# Designing an antibody Fv against H-NS

The target is the DNA-binding protein H-NS from Alphaproteobacteria, or possibly one domain of it: MNLDKMNKAELLELQKKVGAAVKNYDDRIRAEAQNKLEAMAKEMGFSLADFTGGKKGKATSAAPKYVHPENPGKTWSGRGRQPQWFKDAIDSGKKPEDLAI

The starting Fv, with its heavy chain (HC) and light chain (LC) each numbered sequentially: VH: QVQLQESGPGLVKPSQTLSLTCTVSGYPVANGHFWNWIRQHPGKGLEWIGYILKTGSTTYNPSLKSRVTISRDTSKNQFSLKLSSVTAADTAVYYCARLVPPEAYWGQGTLVTVSS VL: DVVMTQSPLSLPVTLGQPASISCRSSQSLLDEDGNIGLEWFQQRPGQSPRLLIYGASNRASGVPDRFSGSGSGTDFTLKISRVEAEDVGVYYCYQLLLKPFTFGQGTKLEIK

Predicted complex (target, then binder):
């Protein structure tokens, strides 16, 4: 890519695209790595969850048990690291039952 | 065994208010969050209208926000949609739904036609 | 608004052959806790949508194992390993992480 051969409009569009890519870089690389690892595990007859240390080698990913009070896309199985939204809800006086799906 | 069923008029005149009710069975509306309205335009895709939480708090699609009211009647185990100042562009199949992974419960859908 | 772009929009498939549907989001659907706010719905002719996949890769209850989902971030795929006659319908990706929640345009799967 030769930046000195691009006009100003092309340079500004490139800057915008690079900025977006930088903002999402870690997510994109994490997603790519996860996809590759999942594909490798599946080819060998496993799921990635079989390797990530589920108690007693749980055969499947744990189903969602709790949901963020204002966002249905944010769930938690009740296992592993407790999400900040769950901690915040408990700290505000809510009970785990109030967050159950 | 959670079941949702839409009811309301199938024909609404332009400039009037579209009013639909979702009757829920097998689960108390007062106990759950994320009671949604979603619509599907003829020959087009699906559009999220908004939801109501068990607290009564609502969130609406900004494209419709000024015309939409979602409410609930916990004594009848229902939640409702009102869409004001309708035009032909509001003709769609309207669905009520509870959408929280790992599950999704949809009503059967009801066609609402806006025509003079 | 998060734009959800499906490809292809029309997908004729021979019975017993695999099918693959792509969905791309204009913003990442992966949150800080590892949630992926991406779902796949199937809508058979004349029916309400049915949840197939949640969290990009988890099959919903009662969904046959020939359906699988993959992806994270902004690039997602639904696969059907062997298409059956009952799979005819429109498939939608749906994001429920960033308000307003949005659907893809739909992919119409047909048997040729």
């Amino acid at each position: 890519m030769n930046l000195d051969k691009m006009n100003k409009a092309e340079l500004l569009e490139l800057q915008k695209k690079v900025g977006a890519a930088v903002k999402n870089y870690d997510d994109r690389i994490r997603a790519e790595a996860q996809n590759k690892l999942e594909a490798m595990a599946k080819e060998m007859g496993f799921s990635l969850a079989d390797f990530t240390g589920g108690k007693k080698g749980k055969a499947t990913s744990a189903a969602p048990k709790y949901v963020h009070p204002e966002n249905p896309g944010k769930t938690w199985s009740g296992r592993g690291r407790q999400p900040q939204w769950f901690k915040d809800a408990i700290d505000s006086g809510k009970k785990p039952e109030d967050l159950a799906i | 065994q959670v079941q949702l069923q839409e009811s309301g008029p199938g024909l609404v005149k332009p400039s009037q208010t579209l009013s639909l009710t979702c009757t829920v069975s097998g689960y108390p509306v007062a106990n759950g969050h994320f009671w949604n309205w979603i619509r599907q335009h003829p020959g087009k895709g699906l559009e999220w209208i908004g939801y109501i939480l068990k607290t009564g708090s609502t969130t609406y699609n900004p494209s419709l926000k000024s015309r939409v009211t979602i409410s609930r009647d916990t004594s009848k185990n229902q939640f409702s949609l009102k869409l004001s100042s309708v035009t032909a562009a509001d003709t769609a199949v309207y669905y009520c739904a509870r959408l929280v992974p790992p599950e999704a419960y949809w009503g059967q859908g009801t066609l609402v036609t806006v025509s003079s | 608004d998060v734009v959800m772009t499906q490809s292809p929009l029309s997908l004729p498939v021979t019975l017993g052959q695999p099918a693959s549907i792509s969905c791309r989001s204009s913003q990442s659907l992966l949150d800080e806790d590892g949630n992926i706010g991406l779902e796949w719905f199937q809508q058979r002719p004349g029916q309400s949508p049915r949840l197939l996949i949640y969290g990009a890769s988890n099959r919903a209850s009662g969904v046959p194992d020939r359906f699988s989902g993959s992806g994270s971030g902004t690039d997602f795929t639904l696969k059907i390993s062997r298409v059956e006659a009952e799979d005819v319908g429109v498939y939608y990706c749906y994001q429920l992480l960033l308000k307003p929640f949005t659907f893809g345009q739909g992919t119409k799967l047909e048997i040729k």

All structures and binding effects described here are computed, not measured.

Round 1. The combination HC Tyr27→Ile/His33→Tyr/Pro101→Leu with LC Leu97→Tyr is predicted to worsen binding greatly. HC Tyr33 gains packing against target Val67 and Pro69 and a hydrogen bond to the Asp98 backbone. HC Leu101 settles on target Thr75, while HC Ile27 has no steady contact. However, the pose shifts, LC Tyr97 and Asn35 lack the former packing on target Lys74, and LC Leu96 loses its backbone hydrogen bond to target Gly73. These losses probably outweigh the gains, though no single mutation can be blamed. The starting design remains the current lead.

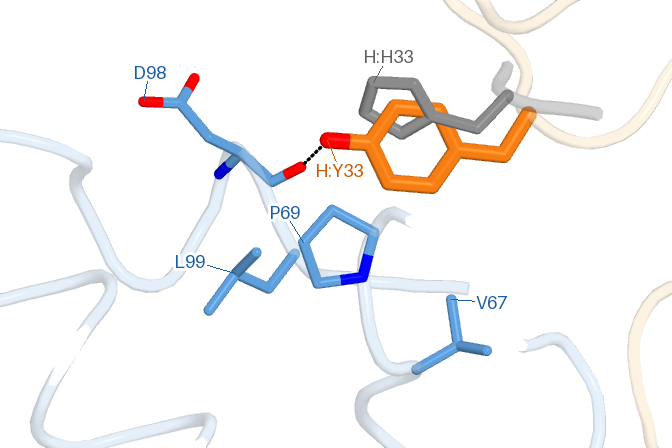
HC His33→Tyr, with the old side chain in gray, the new one in orange, and target Val67, Pro69, Asp98 and Leu99 in blue. Throughout, dashed lines are the polar contacts of just the one model drawn; the description keeps to bonds found in a majority of the models.

Round 2. With the framework mutation LC Tyr54→Val, the binder is expected to bind less readily. Tyrosine packs against target Pro64, whereas valine makes no steady contact. Aromatic faces pair well with proline rings, and new packing between HC Pro101 and target Pro72 apparently does not compensate. Tyrosine stays.

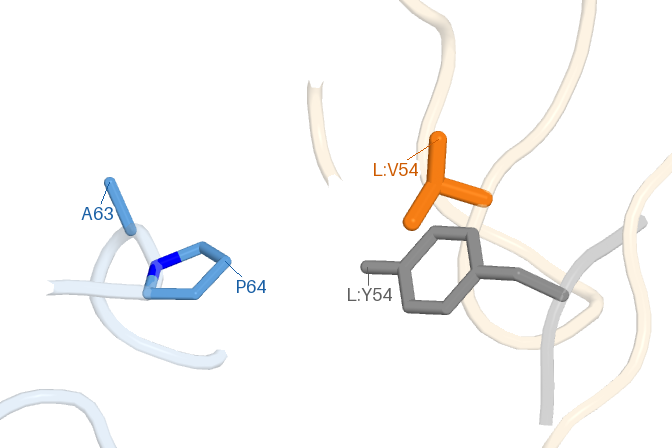
LC Tyr54→Val beside target Ala63 and Pro64.

Round 3. When HC Arg98→Asn is introduced into CDR-H3, predicted binding improves. The arginine only grazes target Ile101, and asparagine has no steady contact, so the benefit appears indirect. The pose shifts, and HC His33 now packs against target Val67 and Leu99 and hydrogen-bonds to the Ala100 backbone. Removing a long, charged side chain may let the heavy chain settle against the target's C-terminal end. This design becomes the current lead.

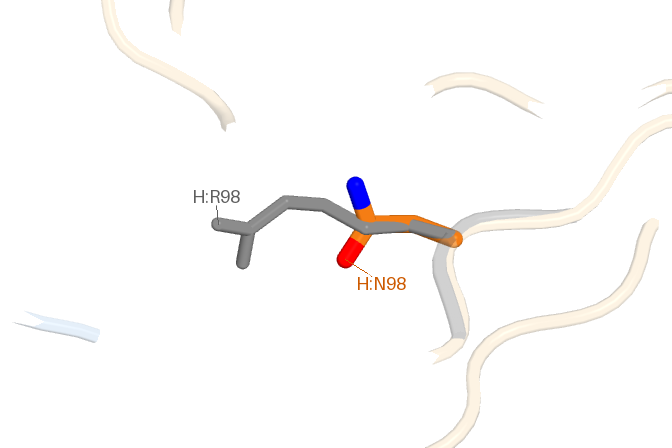
HC Arg98→Asn, with the old binder overlaid on the new pose and no target residue near enough to show.

Round 4. The mutation here is LC Leu96→Ile, in CDR-L3, and modelled binding worsens. Both isomers pack against target Pro72 and Gly73 and form a backbone-to-backbone hydrogen bond with Gly73, so the contacts do not explain the result. Branching next to the backbone may fit this spot less well. The mutation is dropped.

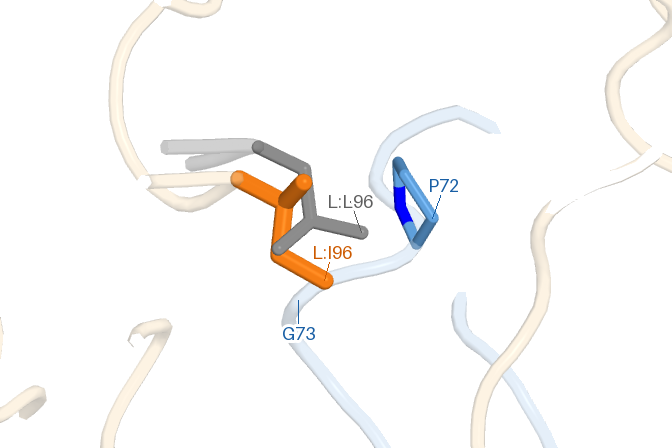
LC Leu96→Ile beside target Pro72 and Gly73.

Round 5. Carrying LC Leu96→Val, the binder is predicted to bind far less readily. Valine still touches target Gly73 but loses the hydrogen bond to it and the packing on Pro72. Although LC Asp31 gains packing on target Lys74, the backbone hydrogen bonds accepted from or made with the binder at target Thr75 (by LC Asn35) and Asp98 (by HC Lys54) disappear. Valine shares isoleucine's branching and is also smaller, which may explain the heavier penalty. Leucine is retained.

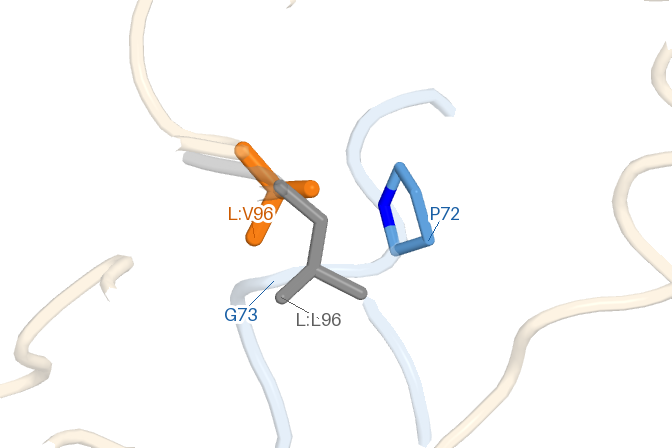
LC Leu96→Val beside target Pro72 and Gly73.

Round 6. When LC Asn35→Thr is made in CDR-L1, computed binding is weakened. Threonine preserves the hydrogen bond to the target Thr75 backbone but not the packing against Lys74, and LC Asp31 loses its salt bridge to that lysine. Asparagine therefore seems to help hold the lysine in place for its acidic partners. The current lead stands.

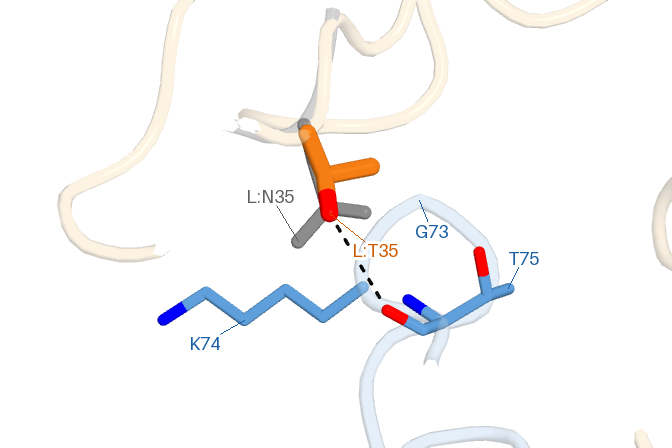
LC Asn35→Thr with target Gly73, Lys74 and Thr75.

Round 7. For LC Leu97→Phe, in CDR-L3, the prediction is that binding worsens. The binder's backbone still hydrogen-bonds to target Asn71, but neither the new ring nor LC Asn35 packs on target Lys74. HC Lys54 also loses its bond to target Asp98. Tyrosine gave up the same lysine packing in round 1, suggesting that a rigid ring fits the lysine's hydrocarbon stem less well than an aliphatic group does. Phenylalanine is not kept.

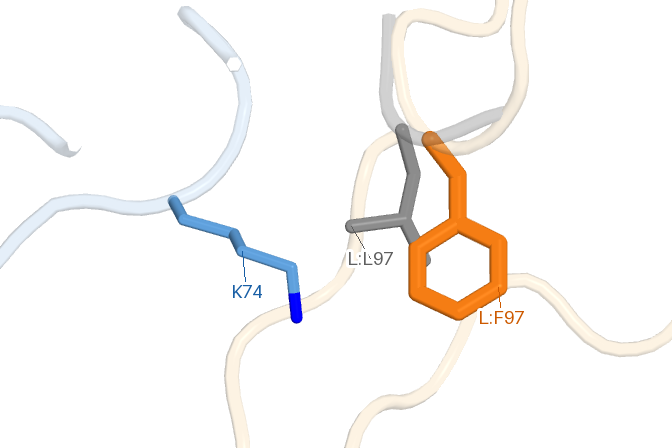
LC Leu97→Phe near target Lys74, with the old binder overlaid on the new pose.

Round 8. With LC Arg59→Lys in CDR-L2, the binder is expected to bind about as before. Arginine merely brushes target Gly54, and lysine has no steady partner. The pose shifts, but this charge-preserving exchange at the periphery seems to matter little. The current lead is unchanged.

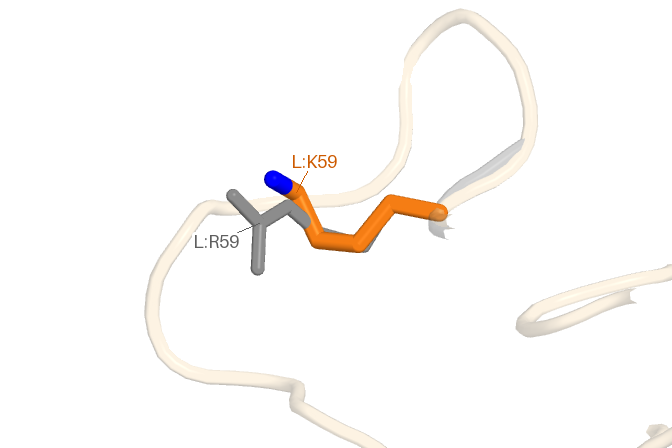
LC Arg59→Lys, with the old binder overlaid on the new pose and no target residue near enough to show.

Round 9. When LC Tyr54→Leu is introduced, predicted binding is weakened. Like valine, leucine fails to maintain contact with target Pro64. The pose also moves, separating HC Lys54 from target Asp98 and LC Asn35 from target Lys74. Hydrophobicity alone appears insufficient here, and tyrosine's reach or flat face is probably what counts. Tyrosine again stays.

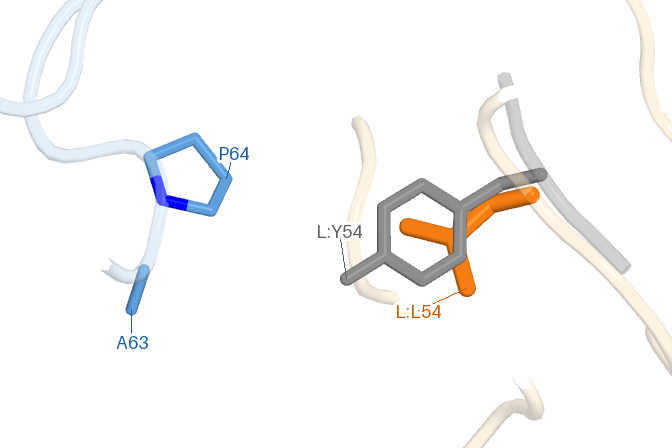
LC Tyr54→Leu beside target Ala63 and Pro64.

Round 10. The mutation is HC Glu103→Phe, in CDR-H3, and computed binding improves. Glutamate has no steady contact, whereas phenylalanine packs against target Ile101, which HC Val100 also touches. A nonpolar ring suits this aliphatic side chain and probably extends the buried hydrophobic patch. The mutation joins HC Asn98 in the current lead.

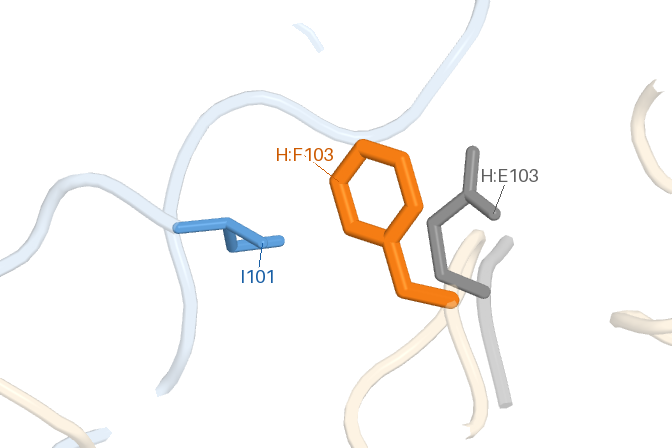
HC Glu103→Phe beside target Ile101.

Round 11. Carrying LC Asp33→Leu in CDR-L1, the binder is predicted to bind much less readily. Either residue packs against target Pro83, and the losses appear nearby: target Lys74 parts with both its salt bridge to LC Asp31 and its packing against LC Asn35. The aspartate may support the loop's shape or the negative charge around the lysine. It is retained.

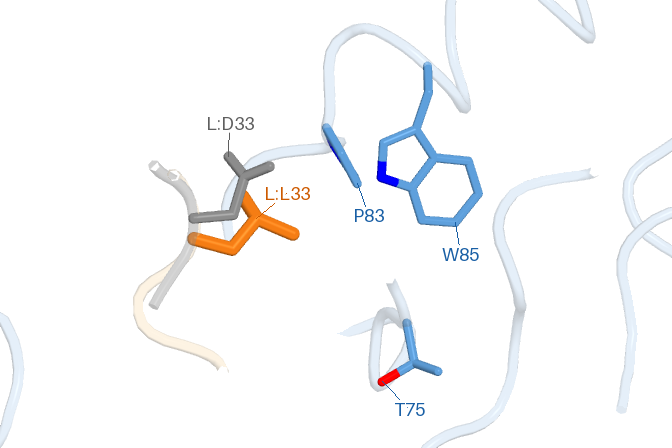
LC Asp33→Leu with target Thr75, Pro83 and Trp85, the old binder overlaid on the new pose.

Round 12. When LC Ala60→Glu is made in CDR-L2, modelled binding is essentially unchanged. Neither residue contacts the target steadily, so the added charge presumably has nothing to engage. The mutation is not carried forward.

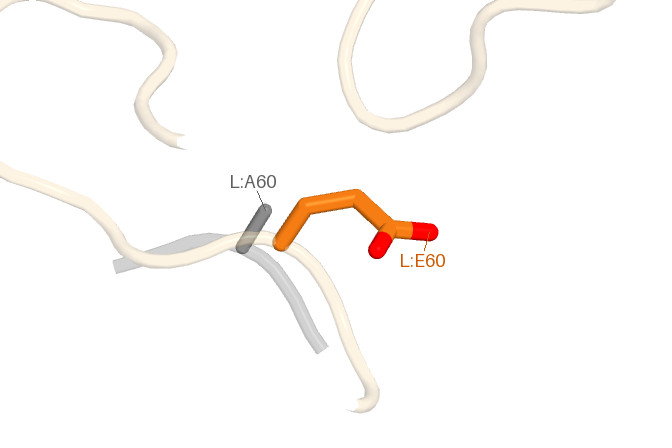
LC Ala60→Glu, with no target residue near enough to show.

Round 13. For HC Phe34→Leu, in CDR-H1, predicted binding worsens sharply. Phenylalanine lies against target Val67, Pro69, Glu70, Asn71 and Pro72, while leucine keeps only Pro72. Gains elsewhere, including HC His33 packing on target Ala100 and LC Asn58 bonding to target Ser61, do not make up for this. The broad ring seems necessary to span the target loop, and it stays.

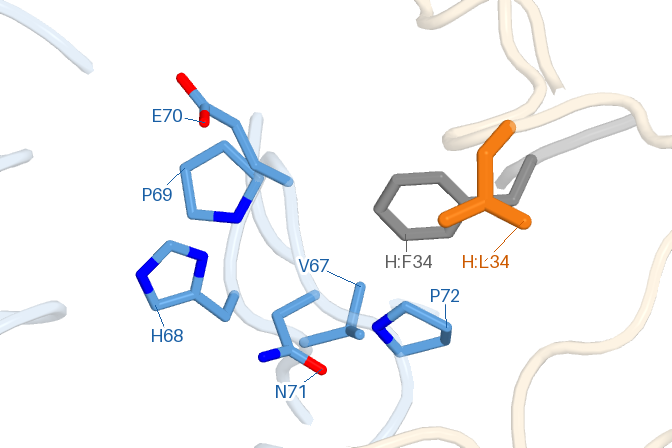
HC Phe34→Leu against the target loop from Val67 to Pro72.

Round 14. With HC Pro101→Val and LC Asp31→Gln/Glu32→Ser/Leu96→Tyr, the binder is expected to bind far less readily. HC Val101, like the proline, only skims the target. The salt bridges from LC positions 31 and 32 to target Lys74 vanish, as Gln31 bonds instead to the target Gly73 backbone and Ser32 just brushes target Arg30. LC Tyr96 packs on target Pro72 and Gly73 but lacks the backbone hydrogen bond. In the shifted pose, LC Asn35 and Leu97 also release the lysine, and Leu97 loses its bond to target Asn71. Lost charge pairing is a plausible cause, but the mutations cannot be judged separately. None is kept.

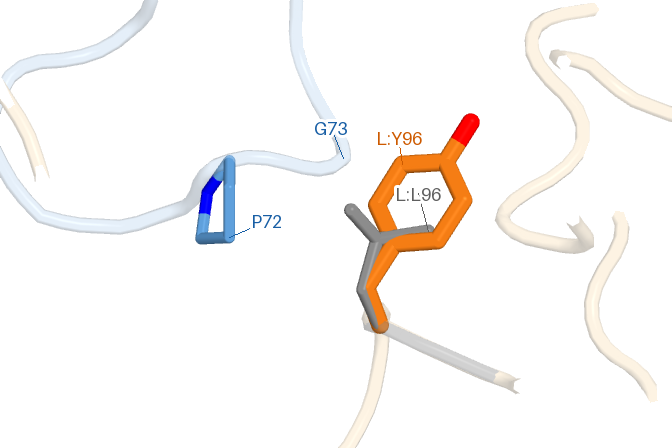
LC Leu96→Tyr beside target Pro72 and Gly73, with the old binder overlaid on the new pose.

Round 15. When HC Leu53→Ala/Thr55→Pro and LC Leu97→Ile/Phe101→His are introduced together, predicted binding improves. In CDR-H2, Ala53 gives up leucine's packing on target Glu70, and both it and Pro55 lightly touch Pro69 and Glu70. HC Ser57 now hydrogen-bonds to that glutamate, perhaps because there is more room. HC Tyr51 gains packing on target Pro72, as does HC His33 on target Ala100. LC Ile97 keeps its contacts with target Asn71 and Lys74 and adds Gly73, while LC His101 preserves the ring's packing on target Pro72. Credit belongs to the set as a whole, which enters the current lead.

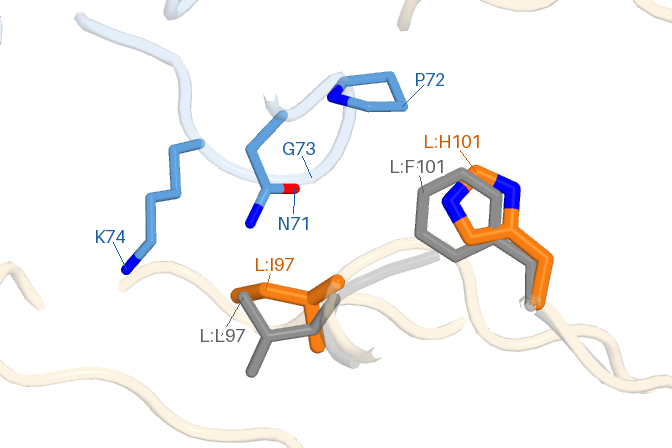
LC Leu97→Ile/Phe101→His with target Asn71, Pro72, Gly73 and Lys74, the old binder overlaid on the new pose.

The best design overall combines HC Leu53→Ala/Thr55→Pro/Arg98→Asn/Glu103→Phe with LC Leu97→Ile/Phe101→His. It is predicted to bind far better than the starting Fv, with a confidently modelled interface.

Its sequence is: VH: QVQLQESGPGLVKPSQTLSLTCTVSGYPVANGHFWNWIRQHPGKGLEWIGYIAKPGSTTYNPSLKSRVTISRDTSKNQFSLKLSSVTAADTAVYYCANLVPPFAYWGQGTLVTVSS VL: DVVMTQSPLSLPVTLGQPASISCRSSQSLLDEDGNIGLEWFQQRPGQSPRLLIYGASNRASGVPDRFSGSGSGTDFTLKISRVEAEDVGVYYCYQLILKPHTFGQGTKLEIK

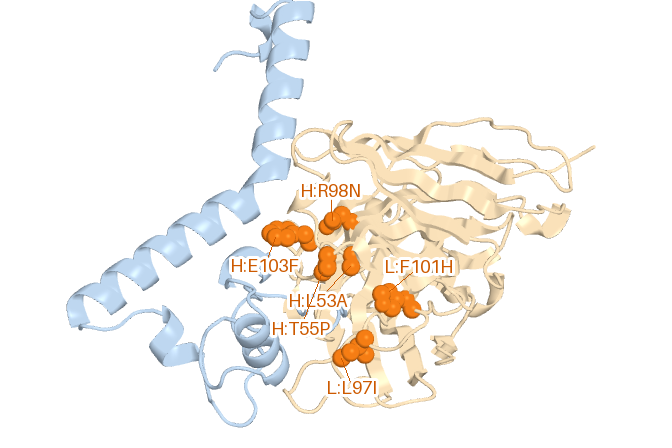
The final complex, with the target in pale blue, the binder in pale orange, and side chains that differ from the start as orange spheres.

The predictions favor a binder that grips the target loop from Val67 to Thr75. This calls for a broad aromatic ring at HC 34, leucine at LC 96 against target Pro72 and Gly73, and an aliphatic residue at LC 97. Target Lys74 is best served by the acidic LC Asp31 and Glu32, apparently supported by LC Asp33 and Asn35. Target Glu70 takes hydrogen bonds from HC Tyr51, HC Ser57 and LC Lys99.

Around this core, the predictions favor tyrosine at LC 54 for target Pro64, phenylalanine at HC 103 for target Ile101, and asparagine over arginine at HC 98, which seems to let HC His33 reach the target's C-terminal end. They disfavor smaller aliphatic replacements for HC Phe34 or LC Tyr54, β-branched residues at LC 96, aromatic rings at LC 97, and mutations that loosen the hold on target Lys74.